Scientist: What surface does the binder cover on this bacterial rubrerythrin diiron-binding domain?

Target: MRGYLNDCCKIELLASRIYQHFAAQGNFPERLRETFTQLARDEEDHARQFDLALELPEGALGDVKRVAWERIAAGLDRIRAKFQDLHHEPCTAEQALKTALQLEKDFIRIHLDNSLYIEDQRIRQLFAGLARADEEHLATLREAIIWWNRRQELHSVPRSAG

Starting binder: MKLSKKTKKFEKVVKKQYKKLKGKEKKKGDDSFTMFEGRLFFLASGFLFFAKQVKKNPKDKKLRRKLRKFEIELERLLKKASR

Here is the predicted structure of the unmutated complex.
Amino acid sequence: MRGYLNDCCKIELLASRIYQHFAAQGNFPERLRETFTQLARDEEDHARQFDLALELPEGALGDVKRVAWERIAAGLDRIRAKFQDLHHEPCTAEQALKTALQLEKDFIRIHLDNSLYIEDQRIRQLFAGLARADEEHLATLREAIIWWNRRQELHSVPRSAG
Amino acid sequence: MKLSKKTKKFEKVVKKQYKKLKGKEKKKGDDSFTMFEGRLFFLASGFLFFAKQVKKNPKDKKLRRKLRKFEIELERLLKKASR
Repeated sequence: MRGYLNDCCKIELLASRIYQHFAAQGNFPERLRETFTQLARDEEDHARQFDLALELPEGALGDVKRVAWERIAAGLDRIRAKFQDLHHEPCTAEQALKTALQLEKDFIRIHLDNSLYIEDQRIRQLFAGLARADEEHLATLREAIIWWNRRQELHSVPRSAG
Repeated sequence: MKLSKKTKKFEKVVKKQYKKLKGKEKKKGDDSFTMFEGRLFFLASGFLFFAKQVKKNPKDKKLRRKLRKFEIELERLLKKASR
């Protein structure tokens, strides 16, 4: 159980670092940098919730099924790879928005799936609450994407003159 | 060392909230909780558990730190709810 929760915590911390990386891109509009800053702060809060869960006695947490832990370990490997890739080349605002959107979709799946398999009510409620927070993040990102697309359309109005 | 006066007062508030959530769980199931209720349930459970442990072992600094961690996060959650 403790290793499982520790891996969950690592996922949230890496997500925060990905969002911090996007927020640090000076070529991004302020609207997007502020969005990513808030997402990064939220993921640090999520990591703190897992850190609090680690304070609970192991006997109170029960056993985690091997399949559930394997899914978290695979998720950790995927987000670790995404974080490493971000340091190889600059990303566009469009790429950052797409990456963030996919990351939050993956989080909803992970958190909802885990909420179904955890027997401890406290830990189930933690995962269910995180899935709800991920849904709010999706809404925030969809609004940011709409704003971004509209901004690009206004700047890309076709010109007939040569 | 005993629980502080402030923490004892806070414990009474948290017990009330926890009892309400346990009652809702028995009536409607735990899938009826909102996000706020789920977080409150998690944090309240941890806080009350460590409050009991500190009462049994009042000189244990590790238990006091754990209790304080849950107390801080509960205070943050309840402060947001009062806005």

Colleague: A mostly helical patch, spanning target Asp45 to Ala60 and Gln121 to Glu136, where charged side chains surround nonpolar ones such as Leu52. All structures and binding outcomes here come from computation, not experiment. Each mutant is compared with the template, the best binder so far.

Scientist: Take binder Asp30 to Glu, Met35 to Arg, Arg39 to Gln and Phe70 to Tyr. On the target, Asp30 contacts Arg124 and Gln125, Met35 lies against Arg132 and Ala133, Arg39 pairs with Asp45, and Phe70 touches Leu52.

Colleague: Predicted affinity is higher, so this becomes the template. Arg35 adds a salt bridge to target Glu136, Glu30 another hydrogen bond to Gln125, and Tyr70 one to Leu52's backbone. Together these probably outweigh the lost Asp45 pairing.

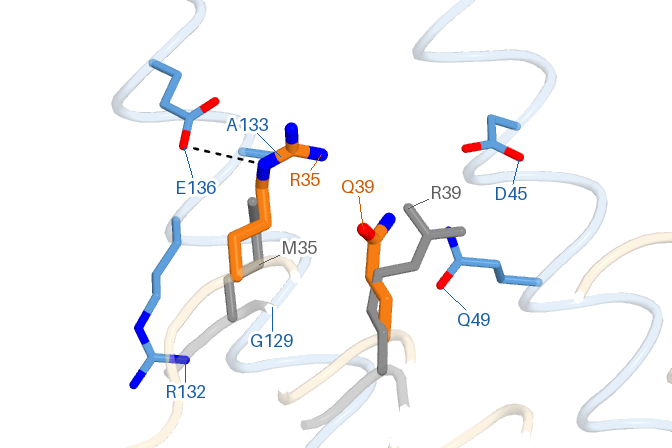
Met35 to Arg and Arg39 to Gln near target Glu136 and Asp45, with old side chains gray, new ones orange and the target blue. Only one of the repeated predictions is pictured each time, with dashes for its possible hydrogen bonds; a bond that most other predictions lack is treated as absent in the text.

Scientist: What about Phe42 to Gln with Arg76 to Tyr? Phe42, in the second helix, nestles among target Gln49, Leu52, Ala53, Arg122 and Leu126. Arg76 sits near the like-charged target Arg48.

Colleague: It ranks far lower, with no reliable placement on the target. Polar glutamine may fill that largely nonpolar site poorly, though either mutation could be responsible.

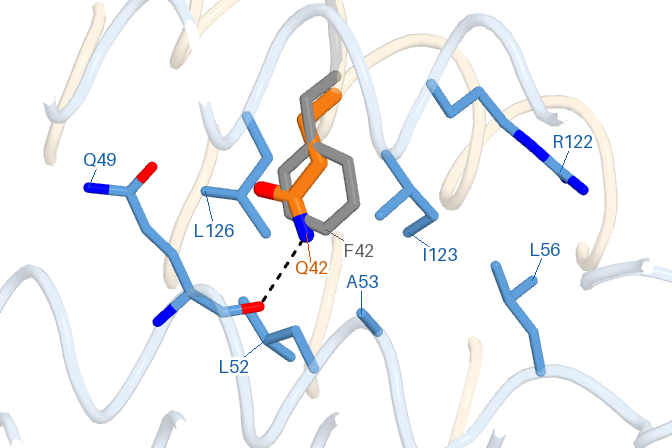
Phe42 to Gln among target Leu52, Ala53 and Leu126.

Scientist: And Tyr70 to Met with Arg76 to Glu? These third-helix residues face target Leu52 and Arg48, respectively.

Colleague: The modelled interaction gets much weaker, and the docking is uncertain. Methionine cannot supply tyrosine's hydrogen bond, which may matter. Glutamate should suit Arg48, but its effect isn't isolated.

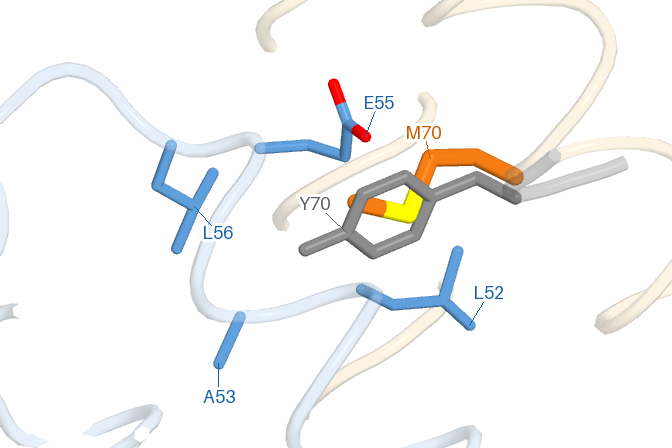
Tyr70 to Met beside target Leu52.

Scientist: Suppose Glu30 goes to Ala and Lys69 to Arg. Glu30, in a loop, holds target Arg124 and Gln125, while Lys69 pairs with target Glu55.

Colleague: That is a poorer predicted binder. Arg69 keeps Glu55 and adds target Asp51 and Leu52, but Ala30 loses its salt bridge and hydrogen bonds, which likely costs more.

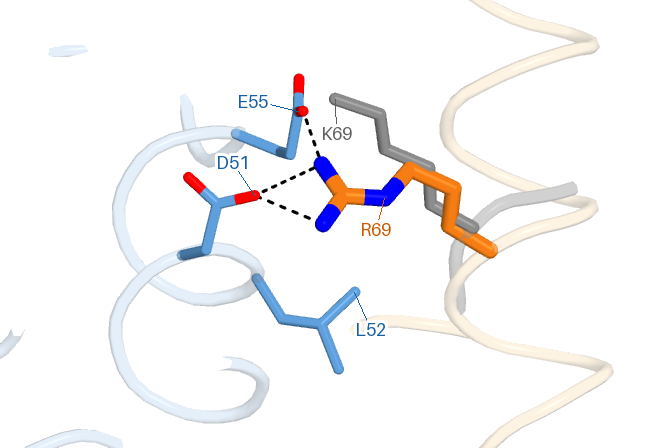
Lys69 to Arg near target Asp51, Leu52 and Glu55.

Scientist: How about Phe33 to Leu, Gly38 to Ser and Gln53 to Leu? Phe33 touches target Gln125 and, through its backbone, Arg132. Gly38 grazes Gln125, and Gln53 has no lasting contact.

Colleague: The combination is predicted to boost binding and is carried forward. Ser38 hydrogen-bonds to target Gln125 and Arg132, a plausible source of the gain. Leu33 preserves the old contacts, and Leu53 makes no steady ones. Binder Glu25 picks up a hydrogen bond to Gln125 as Glu30 drops one.

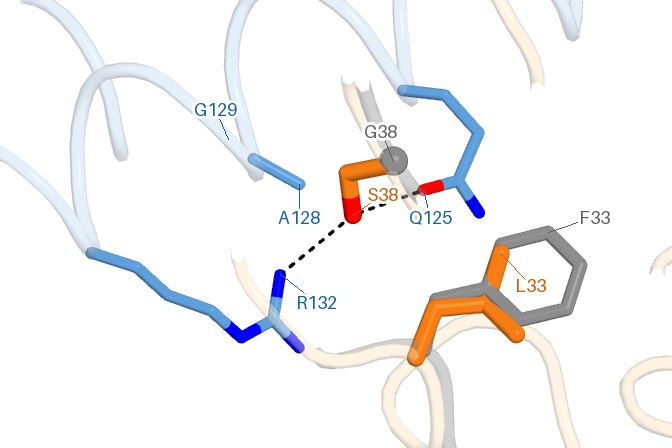
Phe33 to Leu and Gly38 to Ser near target Gln125 and Arg132.

Scientist: What of Phe42 to His with Lys80 to Tyr? Phe42 occupies the site between target Leu52 and Leu126, and Lys80 here pairs with target Asp45.

Colleague: Predicted affinity is far lower, with no dependable arrangement. Histidine is smaller and more polar than phenylalanine, and tyrosine cannot form the salt bridge, so both may hurt.

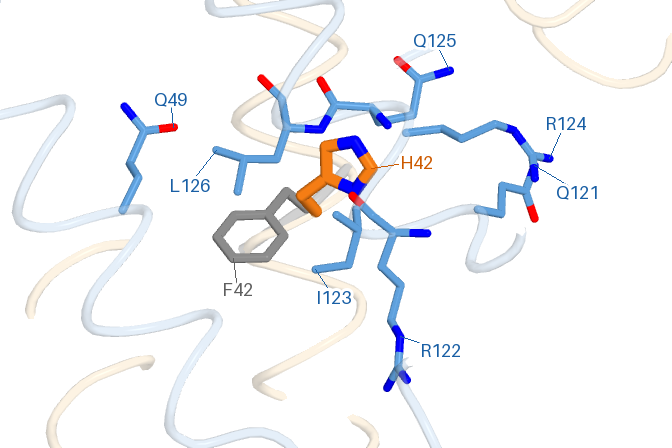
Phe42 to His overlaid on the template, near target Arg122 and Leu126.

Scientist: In the loop, consider Glu30 to Tyr, Ser32 to Tyr and Thr34 to Tyr. Glu30 pairs with target Arg124, and the others only brush target Arg132.

Colleague: This mutant ranks lower. Tyr30 retains a backbone hydrogen bond to target Gln125 but loses the salt bridge, and the other rings add no firm contact. The missing charge is the likely cost.

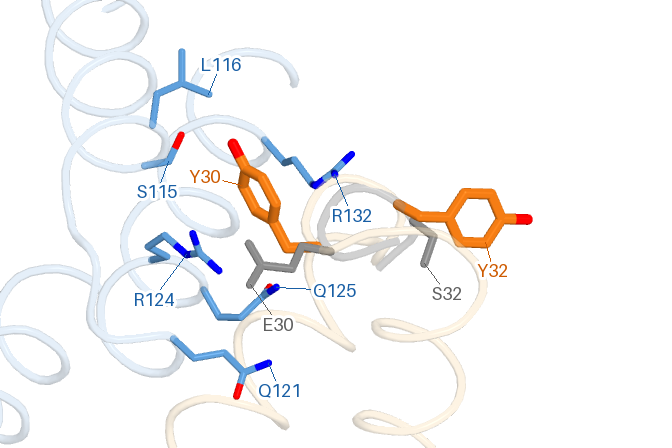
Glu30 to Tyr and Ser32 to Tyr near target Arg124 and Arg132.

Scientist: Then Phe41 to Val, Phe50 to Asn, Lys66 to Tyr and Lys69 to Tyr? Phe41 rests on target Gln121, Arg122 and Gln125, Phe50 on Glu55 and Leu56, and both lysines on Glu55.

Colleague: These are predicted to diminish binding sharply, leaving the complex poorly defined. Shrinking the phenylalanines and removing positive charge beside target Glu55 could each contribute.

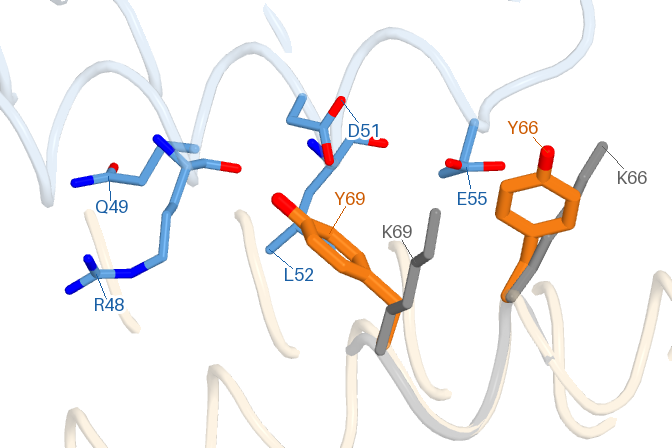
Lys66 to Tyr and Lys69 to Tyr overlaid on the template, near target Glu55.

Scientist: How does Glu30 to Phe with Lys66 to Arg fare? The old residues meet target Arg124 and Gln125, and target Glu55, respectively.

Colleague: It ranks much lower, without a trustworthy binding geometry. Phenylalanine cannot pair with Arg124, but neither could alanine or tyrosine, and those mutants fell less. The contacts don't explain the difference.

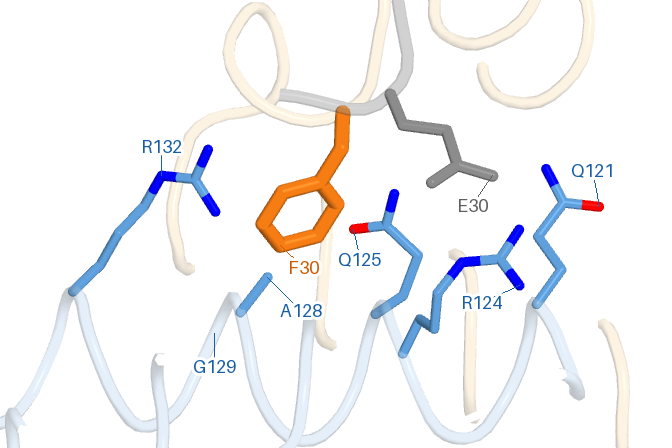
Glu30 to Phe overlaid on the template, near target Arg124 and Gln125.

Scientist: Take Gln39 to Arg, Phe41 to Arg, Phe42 to Gln and Tyr70 to Arg. Gln39 skims target Gln49, both phenylalanines lean on target Arg122, and Tyr70 holds target Leu52.

Colleague: This is a far poorer predicted binder, and its position is unresolved. Replacing the aromatic rings probably strips away nonpolar packing, and Arg41 could repel target Arg122.

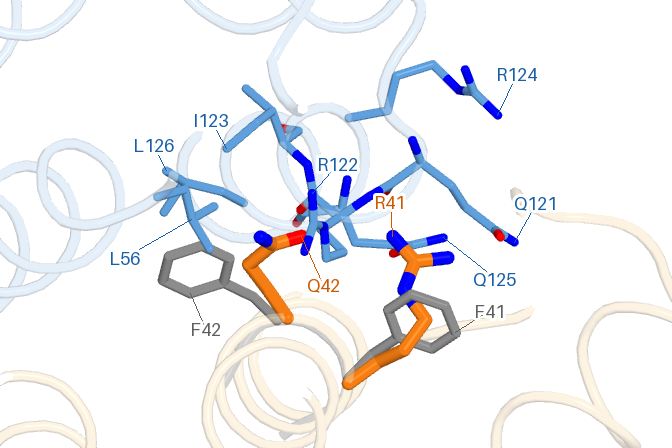
Phe42 to Gln and Phe41 to Arg overlaid on the template, near target Arg122 and Leu126.

Scientist: What about Ser45 to Gly with Phe49 to Tyr? In the second helix, Ser45 touches target Arg122, and Phe49 covers target Leu56 and Pro57.

Colleague: The modelled interaction gets stronger, making this the template. Tyr49 keeps those contacts, Gly45 hardly reaches Arg122, and binder Phe42 now also meets target Ile123. Perhaps glycine lets the helix settle closer, though neither mutation is tested alone.

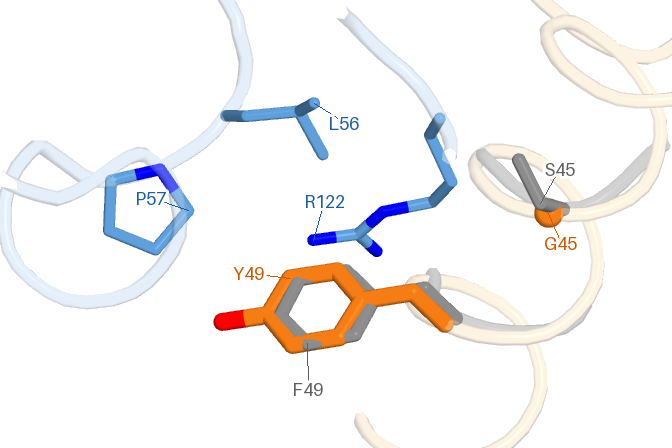
Phe49 to Tyr and Ser45 to Gly near target Leu56, Pro57 and Arg122.

Scientist: And Glu25 to Met with Lys52 to Asp? Glu25, in the first helix, hydrogen-bonds to target Gln125, while Lys52 has no stable partner on the target.

Colleague: Predicted affinity is higher, and both mutations stay. Met25 lies along target Gln121 and Gln125, and binder Glu30 gains packing and a hydrogen bond with Gln121. Asp52 stays clear of the target, so methionine's fit against the glutamines seems the likelier cause.

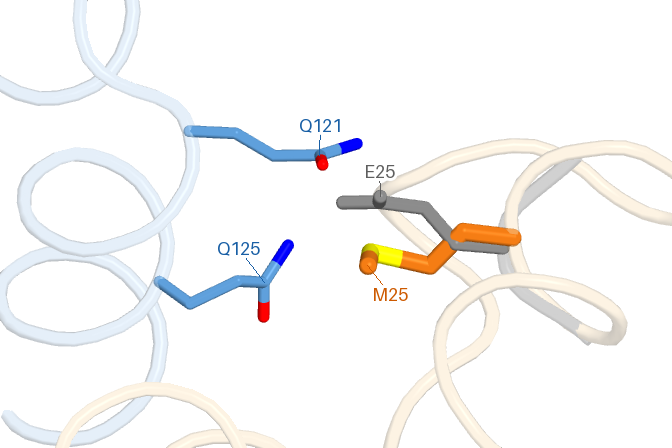
Glu25 to Met beside target Gln121 and Gln125.

Scientist: Consider Gln17 to Glu with Lys22 to Gln. Both are in the first helix, and only Lys22 reaches the target, grazing Gln121.

Colleague: It ranks about level, so the template stands. Neither new residue engages the target, suggesting that faint contact matters little.

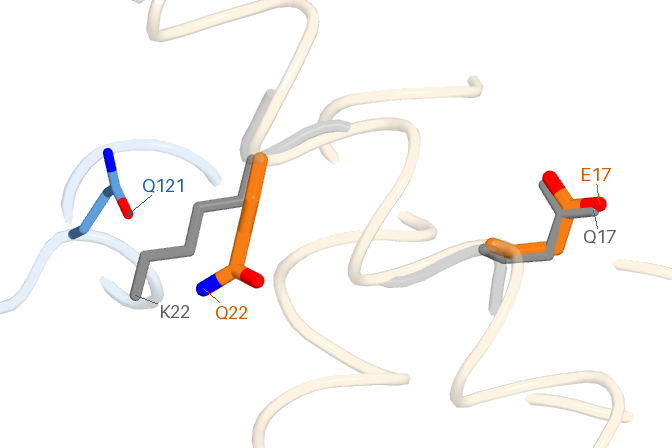
Lys22 to Gln and Gln17 to Glu, with target Gln121.

Scientist: What if Lys22 to Gln, beside target Gln121, comes with Arg68 to Leu, at a third-helix position lacking steady contact?

Colleague: Predicted affinity is essentially unchanged. Both replacements sit off the interface, which probably explains it.

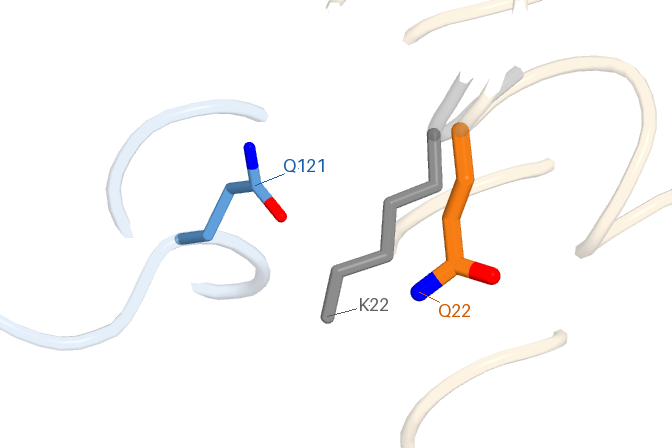
Lys22 to Gln, with target Gln121.

Scientist: And Met1 to Asn with Glu11 to Tyr? Neither old residue, at the chain's start or in the first helix, engages the target.

Colleague: The modelled interaction stays much the same. Their replacements don't engage it either, presumably being too distant.

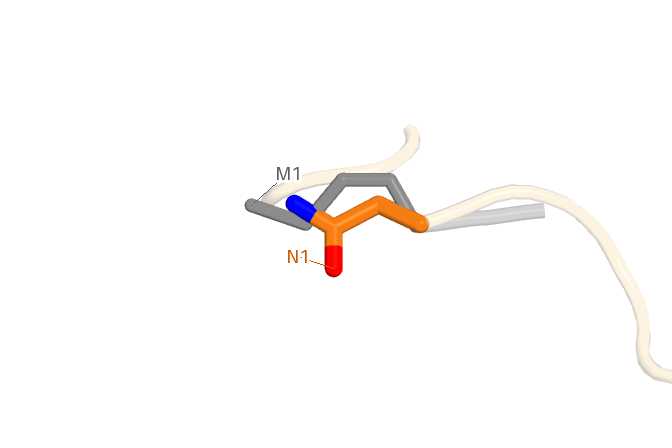
Met1 to Asn, with no target residue close enough to draw.

Scientist: What of Glu30 to Lys, Arg35 to Gln, Lys69 to Asn and Glu73 to Val? The old residues form salt bridges with target Arg124, Glu136, Glu55 and Arg48, respectively.

Colleague: This is predicted to diminish binding. Gln35, Asn69 and Val73 still touch the target, but all those bridges disappear, and Lys30 puts positive charge beside Arg124. Poorer charge matching is the likely reason.

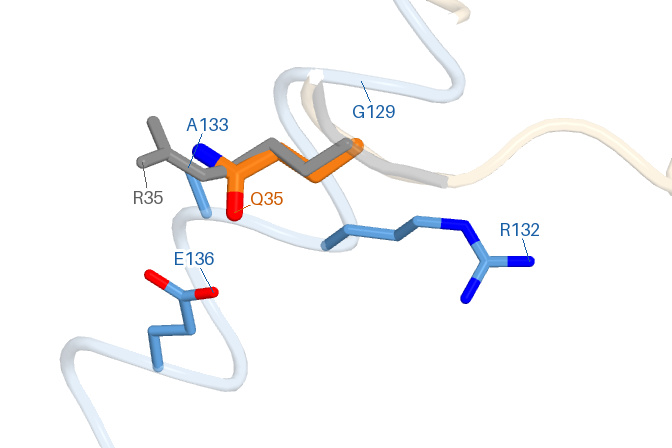
Arg35 to Gln near target Arg132, Ala133 and Glu136.

Scientist: How about Lys22 to Gln with Lys79 to Ala? Lys22 brushes target Gln121, and Lys79, in the third helix, has no regular contact.

Colleague: The ranking holds about even, probably because neither Gln22 nor Ala79 takes part in the interface.

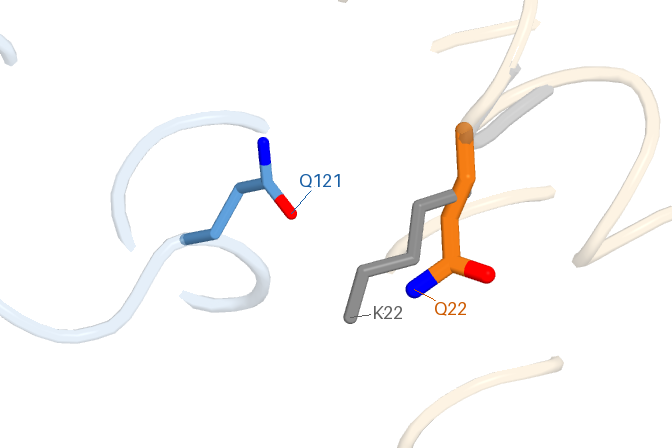
Lys22 to Gln, shown with target Gln121.

Scientist: Which design is best overall?

Colleague: The template that gained Met25 and Asp52. It is a far better predicted binder than the start, with a confidently modelled interface.

Final binder: MKLSKKTKKFEKVVKKQYKKLKGKMKKKGEDSLTRFESQLFFLAGGFLYFADLVKKNPKDKKLRRKLRKYEIELERLLKKASR

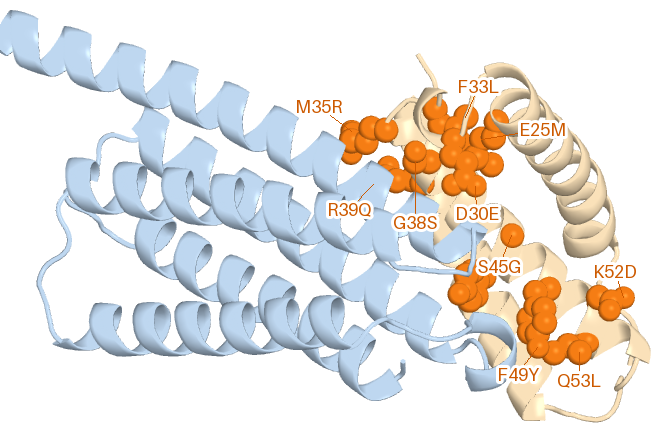
The final complex, with the target pale blue, the binder pale orange and side chains that differ from the start as orange spheres.

Scientist: So what does this target want?

Colleague: The predictions favor an aromatic core, although every mutation came in combination, so individual roles are inferred. Binder Phe42 fills the site around target Leu52, Ile123 and Leu126, with Phe41 against Arg122, Tyr49 and Phe50 over Leu56, and Tyr70 hydrogen-bonding to Leu52's backbone.

Around that core, they favor matched charges: binder Glu30 and Glu73 for target Arg124 and Arg48, and binder Arg35 and Lys69 for target Glu136 and Glu55. Small side chains fit at binder positions 38 and 45, with Ser38 bonding to target Gln125 and Arg132, while Met25 suits target Gln121 and Gln125.

They argue against polar replacements for Phe42, stripping out the other interface rings, or losing the acid at position 30, and they offer little reward for changing only residues away from the interface.